# Reading the surface of a Corynebacterium cupin, side chain by side chain

An arginine sits on a strand of this target, offering both a positive tip to pair with and a long stem to lean against. Nearby lie more arginines, a hydrophobic patch and several polar loops. The target is a cupin domain protein from Corynebacterium, and its partner here is a 93-residue minibinder.

Target sequence: MSTPMNILQVLKDAPPAQPARPRPAVKRLLQGDGANLIVFTFSPGQSLPDHQAAHPIVVQCLSGSLDFGCDGEKVRLEPGTLIHLPDHVVHRVDCPADSEGEAVLLLSMLTGERHP

Starting binder sequence: MVKLEFPADKGTATLYMWKEGDNIVFRFEAKGKKPFEFRIPKKDITVRTLRAHLEKAKKAGLFKNDVEEVLDEVLFEVEESSALYVELKRENQ

Backbone model:
Amino acid sequence: MSTPMNILQVLKDAPPAQPARPRPAVKRLLQGDGANLIVFTFSPGQSLPDHQAAHPIVVQCLSGSLDFGCDGEKVRLEPGTLIHLPDHVVHRVDCPADSEGEAVLLLSMLTGERHP
Amino acid sequence: MVKLEFPADKGTATLYMWKEGDNIVFRFEAKGKKPFEFRIPKKDITVRTLRAHLEKAKKAGLFKNDVEEVLDEVLFEVEESSALYVELKRENQ
Repeated sequence: MSTPMNILQVLKDAPPAQPARPRPAVKRLLQGDGANLIVFTFSPGQSLPDHQAAHPIVVQCLSGSLDFGCDGEKVRLEPGTLIHLPDHVVHRVDCPADSEGEAVLLLSMLTGERHP
Repeated sequence: MVKLEFPADKGTATLYMWKEGDNIVFRFEAKGKKPFEFRIPKKDITVRTLRAHLEKAKKAGLFKNDVEEVLDEVLFEVEESSALYVELKRENQ
């Protein structure tokens, strides 16, 4: 029996930075069964301003560091830190203007079954 | 309303996106170009339908980016923006 694997090299396949724009470069890596996987490359000073998803999400910084904002709190995202949010929770992501380099964020949108 | 900016032949192109009833309206504006506008019913928004319209906008000269770069950003905003908030259907083809 074979298992269909979607193997992704997220850091290798991350989009090139677009530092002239106010928002990070974005690339959809997978629109899969139960999950959409989206990668962002942030340059210093770029933001994803307040937004929300219709699905629960998992957010990870894979390289560099970012600031994650939710419910009036700010959390530093570094590799090894993972944030889960339920659906419909407003949040934002910022790469500070004084950051030393680019950062890569992986967004996993959990579009699968809901478990009450 | 969501607003995105992209490089254009002269300055920047602006893409506006907003809800009108059961539709999402997409409007590109760029200096020296005729505005390019299209509507897609929320239930019909897919990767394929968005790509097709964006290809037409690119052919009309509204933006310089590769269509796939613009598509990925638009898809993120359609699914994640609180102003739009559309659940995309899974495609079989």

Every structure and binding effect described here is inferred by computation, not observed in an experiment.

That arginine is the target's Arg28. The binder starts with its second helix laid across Arg28 and the neighbouring strands, its first strand beside the target's Arg21, and its tail along the loop around the target's Gln52. Each trial alters the best design so far, called the template, and is compared with it. Changes are always in the binder.

## Trial 1: Asp72Glu

Taken alone, Asp72Glu is predicted to make the binder hold the target more tightly. On the second helix, Asp72 rests against the target's Val26, Lys27 and Arg28 and hydrogen-bonds to the Arg28 backbone. Glutamate, one carbon longer, keeps all of this except the packing on Arg28.

The binder's Phe76 shifts from the target's Leu48 to Val26, and its Pro7 meets Arg21, while its Glu80 loses a backbone bond to Gln52. The extra reach may let the helix settle more comfortably. Glu72 joins the template.

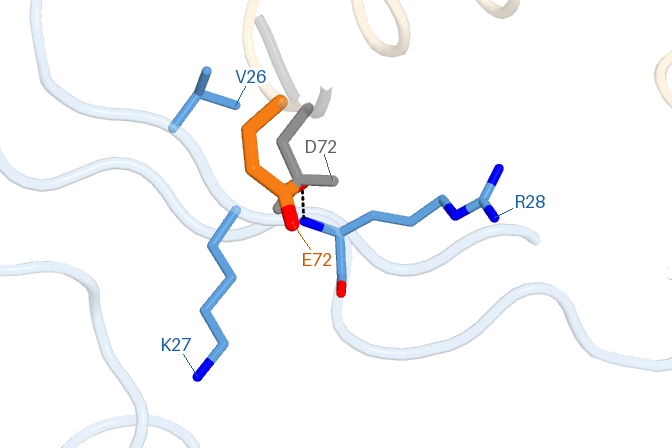
Asp72Glu beside the target's Val26, Lys27 and Arg28, with the old side chain gray, the new one orange and target residues blue. These views use one predicted model apiece and draw its polar contacts as dashes; the text counts only contacts that most of the models share.

## Trial 2: Leu75Tyr+Glu79Asp

Per the model, Leu75Tyr+Glu79Asp probably impairs recognition severely, and no reliable bound structure emerges. In the template, these helix residues share the target's Arg28: Leu75 grazes it, while Glu79 lies against it and forms a salt bridge. Tyrosine might crowd the arginine and aspartate might fall short of it, but this trial cannot separate the two.

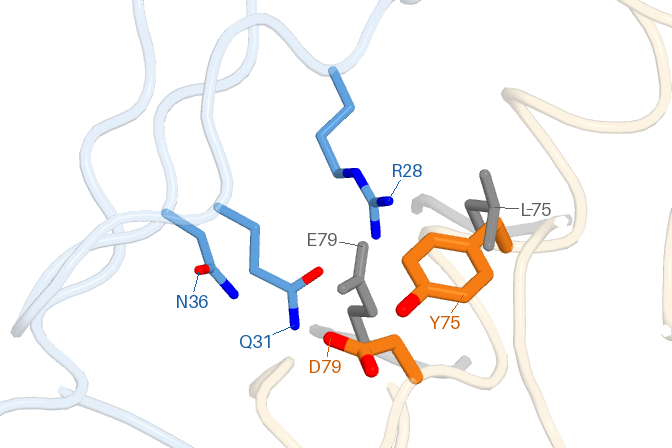
Leu75Tyr+Glu79Asp laid onto the earlier design's pose, near the target's Arg28, Gln31 and Asn36.

## Trial 3: Glu73Phe

Glu73Phe is predicted to be strongly affinity-reducing. Glu73, also on the second helix, forms salt bridges with the target's Arg21 and Arg23 and touches Val26. The variant has no dependable placement to inspect, but a bulky, uncharged ring would leave those arginines without this acidic partner.

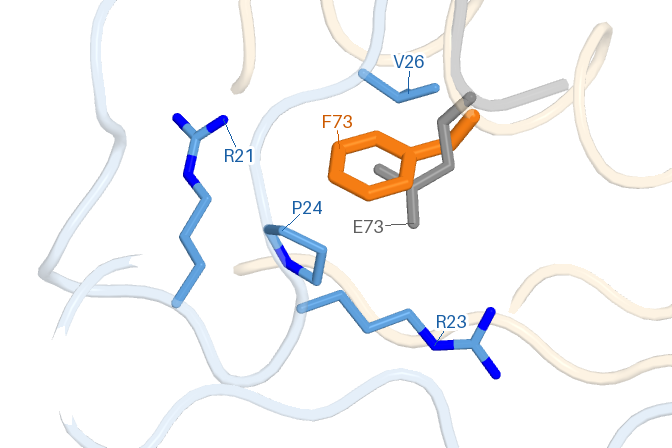
Glu73Phe near the target's Arg21, Arg23, Pro24 and Val26.

## Trial 4: Arg90Gln

For Arg90Gln, computed binding is about unchanged. In the binder's tail, Arg90 leans on the target's Gln31 and hydrogen-bonds to the Gly32 backbone. The shorter, neutral glutamine only brushes Gln31, so those contacts seem to contribute little. The template keeps Arg90.

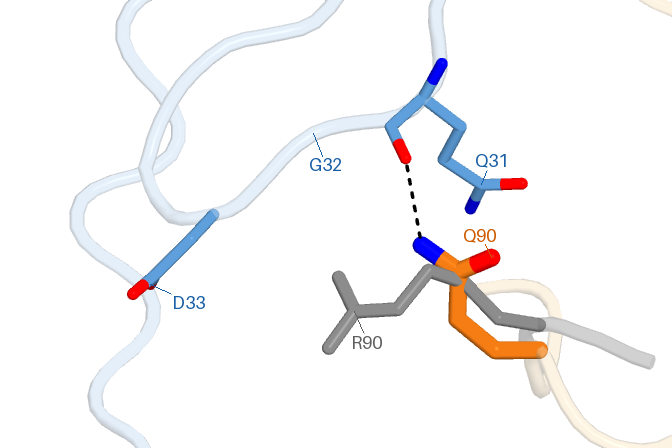
Arg90Gln beside the target's Gln31, Gly32 and Asp33.

## Trial 5: Glu72Ser

In the model, Glu72Ser probably lowers affinity. Serine still touches the target's Val26 and Lys27 and bonds to the Arg28 backbone, so the local contacts do not explain the drop. Farther off, the binder's Phe76 returns from Val26 to Leu48, and its Leu4 and Pro7 lose Arg23 and Arg21. Since aspartate also trails glutamate here, length may matter for seating the binder. Glu72 stays.

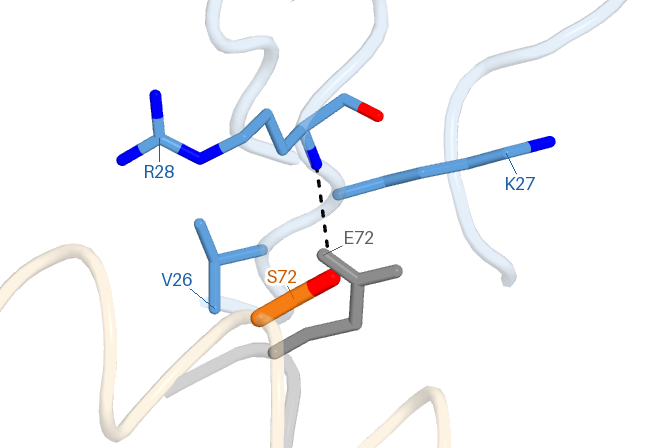
Glu72Ser against the target's Val26, Lys27 and Arg28.

## Trial 6: Leu4Ile+Ser82Ala

The Leu4Ile+Ser82Ala variant is predicted to bind more tightly than the template. On the first strand, Leu4 packs against the target's Arg23, whereas isoleucine only skims Arg21 and Arg23. Just past the second helix, Ser82 hydrogen-bonds to the target's Gln52. Alanine gives up the hydroxyl's bonds, keeps the backbone-to-backbone link and the packing, and also touches His88.

Isoleucine generally suits strands, and a methyl group may nestle well by His88, but neither change can claim the gain alone. Both enter the template.

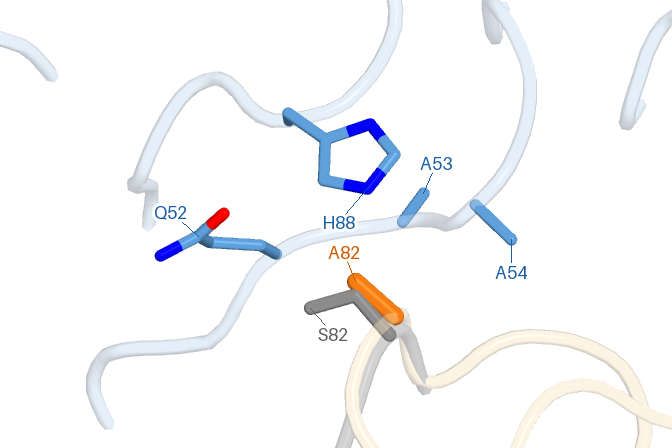
Ser82Ala among the target's Gln52, Ala53, Ala54 and His88.

## Trial 7: Glu73Gln

As modelled, Glu73Gln probably impairs recognition of the target. Glutamine has nearly the shape of glutamate without its charge. It still touches the target's Val26 and finds a hydrogen bond to the Pro24 backbone, but the salt bridges to Arg21 and Arg23 disappear. New hydrogen bonds from the binder's Lys3 and Glu69 do not make up the difference, which suggests that the negative charge matters. The template is unchanged.

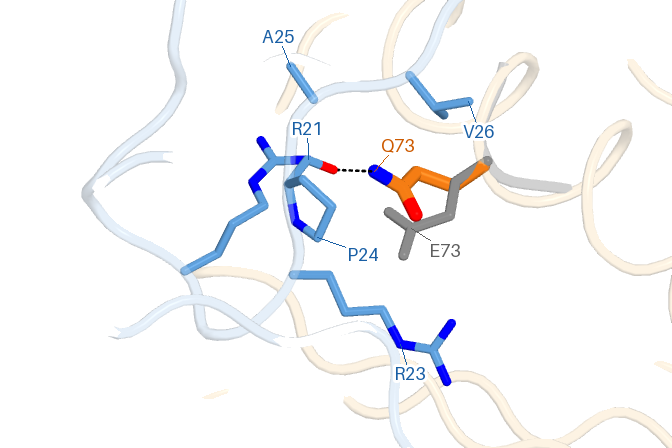
Glu73Gln near the target's Arg21, Arg23, Pro24, Ala25 and Val26.

## Trial 8: Phe6Trp

Phe6Trp comes out roughly affinity-neutral in the prediction. Either aromatic side chain, projecting from the first strand, rests on the target's Arg21. The larger ring finds no new partner, and Phe6 remains.

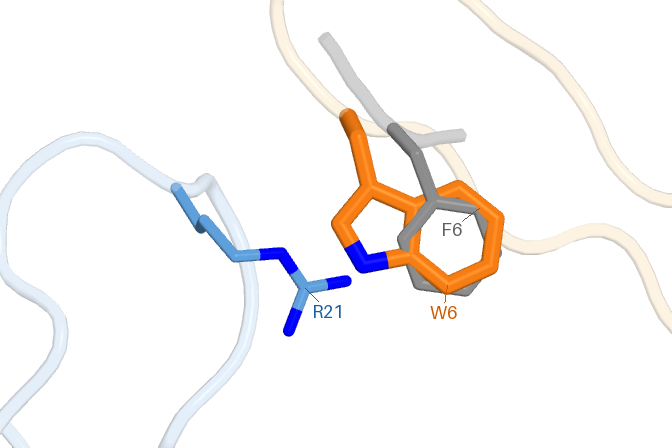
Phe6Trp beside the target's Arg21.

## Trial 9: Leu75Tyr+Glu79Tyr

With Leu75Tyr+Glu79Tyr, predicted binding is badly impaired, and the binder's position becomes uncertain. In the template, both residues pack on the target's Arg28, with Glu79 supplying a salt bridge and also hydrogen-bonding to Gln31. The tyrosines remove that charge and add considerable bulk. Either effect could be responsible.

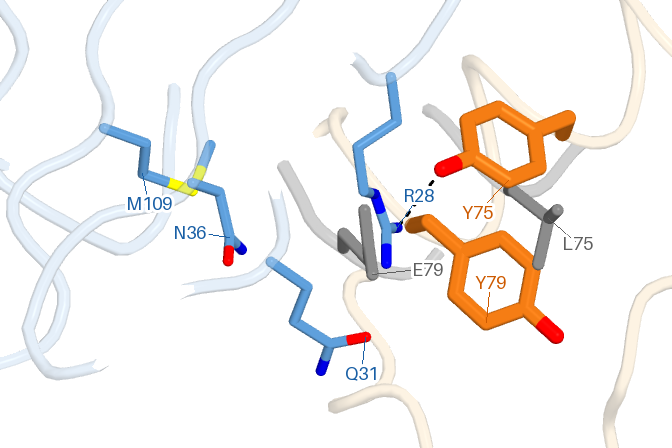
Leu75Tyr+Glu79Tyr near the target's Arg28, Gln31, Asn36 and Met109.

## Trial 10: Glu79Asp

According to the model, Glu79Asp probably lowers affinity sharply, again leaving no trustworthy complex. Aspartate keeps the charge, so the likely problem is reach: Glu79 extends along the target's Arg28 and on to Gln31, which a shorter side chain may not manage. This change could account for the result of trial 2 without any help from Leu75Tyr.

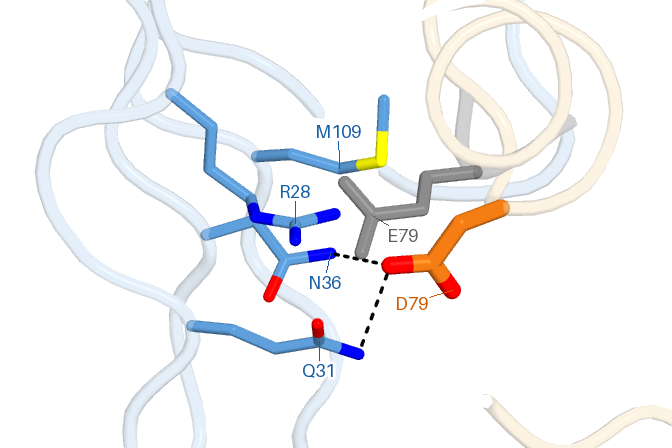
Glu79Asp near the target's Arg28, Gln31, Asn36 and Met109.

## Trial 11: Glu80Ala+Gln93Ile

The Glu80Ala+Gln93Ile variant is expected to bind far less tightly, with no convincing docked arrangement. Glu80, late in the second helix, packs on the target's Ala53 and Met109 and makes a backbone hydrogen bond with Ala54. Gln93, the binder's last residue, has no lasting target contact. That makes the lost bulk of Glu80 the likelier cause, though it is not tested separately.

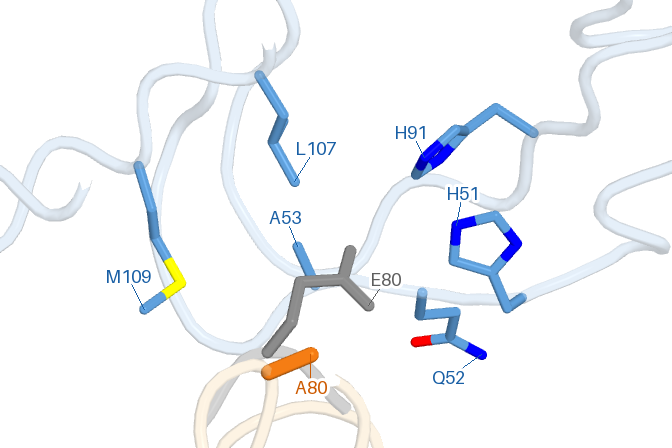
Glu80Ala laid onto the earlier design's pose, with target residues including Gln52, Ala53, Leu107 and Met109.

## Trial 12: Glu73Lys+Leu75Gln

Glu73Lys+Leu75Gln is predicted to do serious harm to recognition, and the model cannot place the variant reliably. Lysine brings a positive charge where Glu73 pairs with the target's Arg21 and Arg23, so repulsion is plausible. Glutamine also replaces the nonpolar surface that Leu75 presents to Arg28, and its share of the loss is unknown.

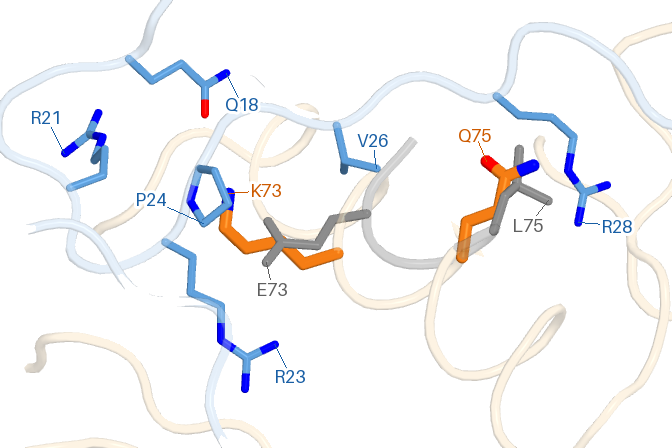
Glu73Lys+Leu75Gln, with target residues including Arg21, Arg23, Val26 and Arg28.

## Trial 13: Tyr85Gly

Tyr85Gly is classed as about affinity-neutral by the computation. The ring of Tyr85, in the tail, lies against the target's Ala54 and His55, while glycine keeps only a faint contact with Ala54. The binder's Arg90 gains packing on Gln31 and Asp33, which may compensate, or the ring may simply add little. The template retains Tyr85.

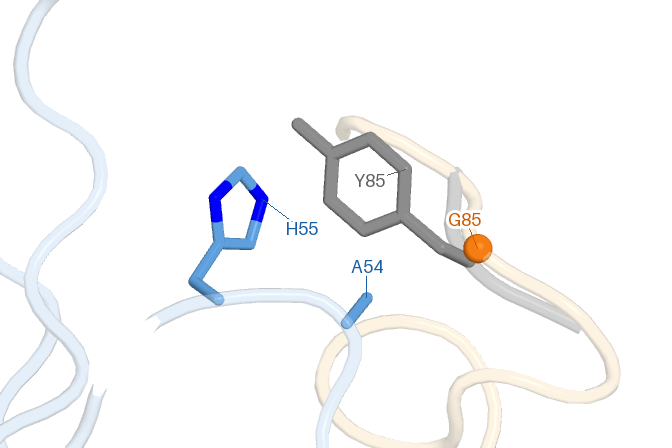
Tyr85Gly beside the target's Ala54 and His55.

## Trial 14: Glu73Asp

For Glu73Asp, modelled binding is improved. Aspartate keeps the salt bridge with the target's Arg21 but lets go of Arg23 and Val26. Elsewhere, the binder's Phe76 gains the target's Leu107, its Glu5 meets Pro22 and its Asn65 hydrogen-bonds to Gln18, while its Phe6 leaves Arg21.

A shorter acid may preserve the essential charge while letting the helix fit the hydrophobic patch better. Asp73 joins the template.

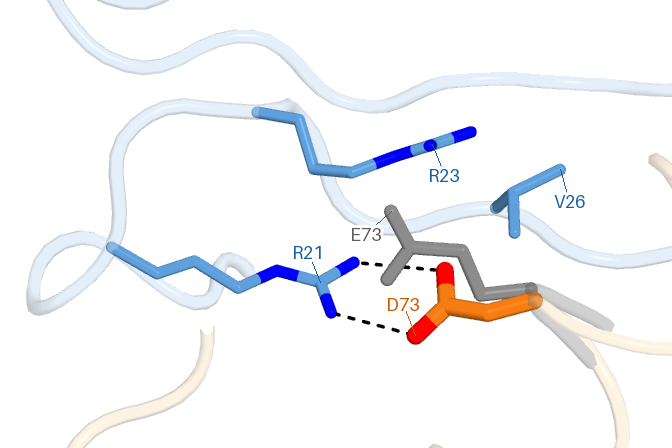
Glu73Asp near the target's Arg21, Arg23 and Val26.

## Trial 15: Ile4Leu

Ile4Leu probably lowers affinity in the model. Both side chains pack on the target's Arg23. With leucine, the binder's residues 5 to 7 gain contacts with Arg21, but its Ala82 loses His88 and its Tyr85 loses Ala54 and His55. Isoleucine may help position the binder as a whole. This reversal suggests that it contributed in trial 6, and Ile4 stays.

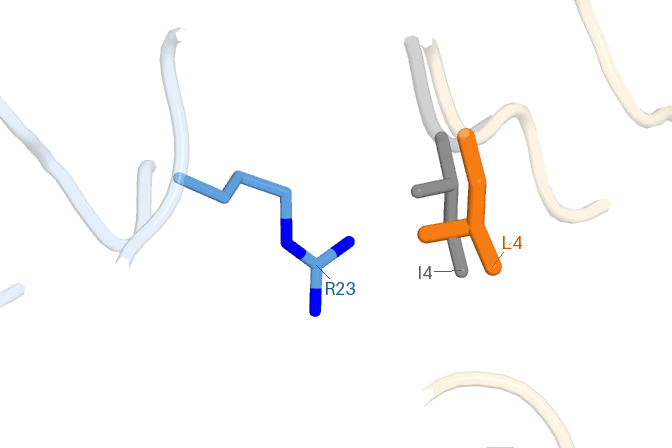
Ile4Leu against the target's Arg23.

## Trial 16: Val47Ala+Ala82Pro

The Val47Ala+Ala82Pro variant is predicted to bind less tightly than the template. Val47, on the first helix, just reaches the target's Arg28, and alanine does not. Pro82 packs on the target's Gln52, Ala53 and His88 but loses the backbone hydrogen bond to Gln52, as expected for a residue with no amide hydrogen. That is a plausible cause, though Val47Ala may contribute. Neither change is kept.

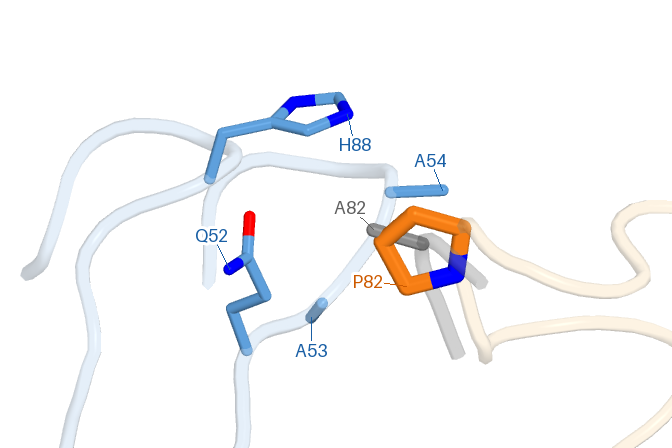
Ala82Pro among the target's Gln52, Ala53, Ala54 and His88.

## What this target wants

The best design is the template from trial 14, carrying Leu4Ile+Asp72Glu+Glu73Asp+Ser82Ala. It is predicted to bind far better than the start, with a confidently modelled interface.

Final binder sequence: MVKIEFPADKGTATLYMWKEGDNIVFRFEAKGKKPFEFRIPKKDITVRTLRAHLEKAKKAGLFKNDVEEVLEDVLFEVEESAALYVELKRENQ

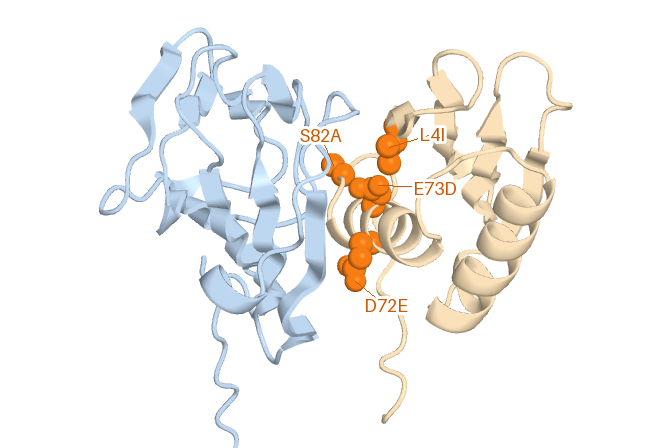
The final complex, with the target pale blue, the binder pale orange and side chains that differ from the start as orange spheres.

The predictions favor an acidic second helix, with each side chain the length its position needs. That means glutamate at binder position 72, by the target's Arg28 backbone; glutamate at 79, reaching Arg28 and Gln31; and aspartate at 73, facing Arg21.

On the same helix, Leu75 leans on Arg28, Glu77 pairs with Arg23, and Phe76 covers the target's Val26, Ile38, Phe40 and Leu107. Glu80 packs on Ile38 and Met109 and bonds to Asn36 and Ala54. None of these is varied alone, so keeping them rests mainly on their contacts.

At the edges, the predictions favor isoleucine at binder position 4 and are consistent with a small residue at 82 whose backbone can bond to the target's Gln52. Positions 6, 85 and 90 tolerate the changes tried. The predictions argue against removing or reversing the charge at 73 and against shortening 72 or 79. From paired changes only, they also discourage tyrosines around the target's Arg28, alanine at 80 and proline at 82.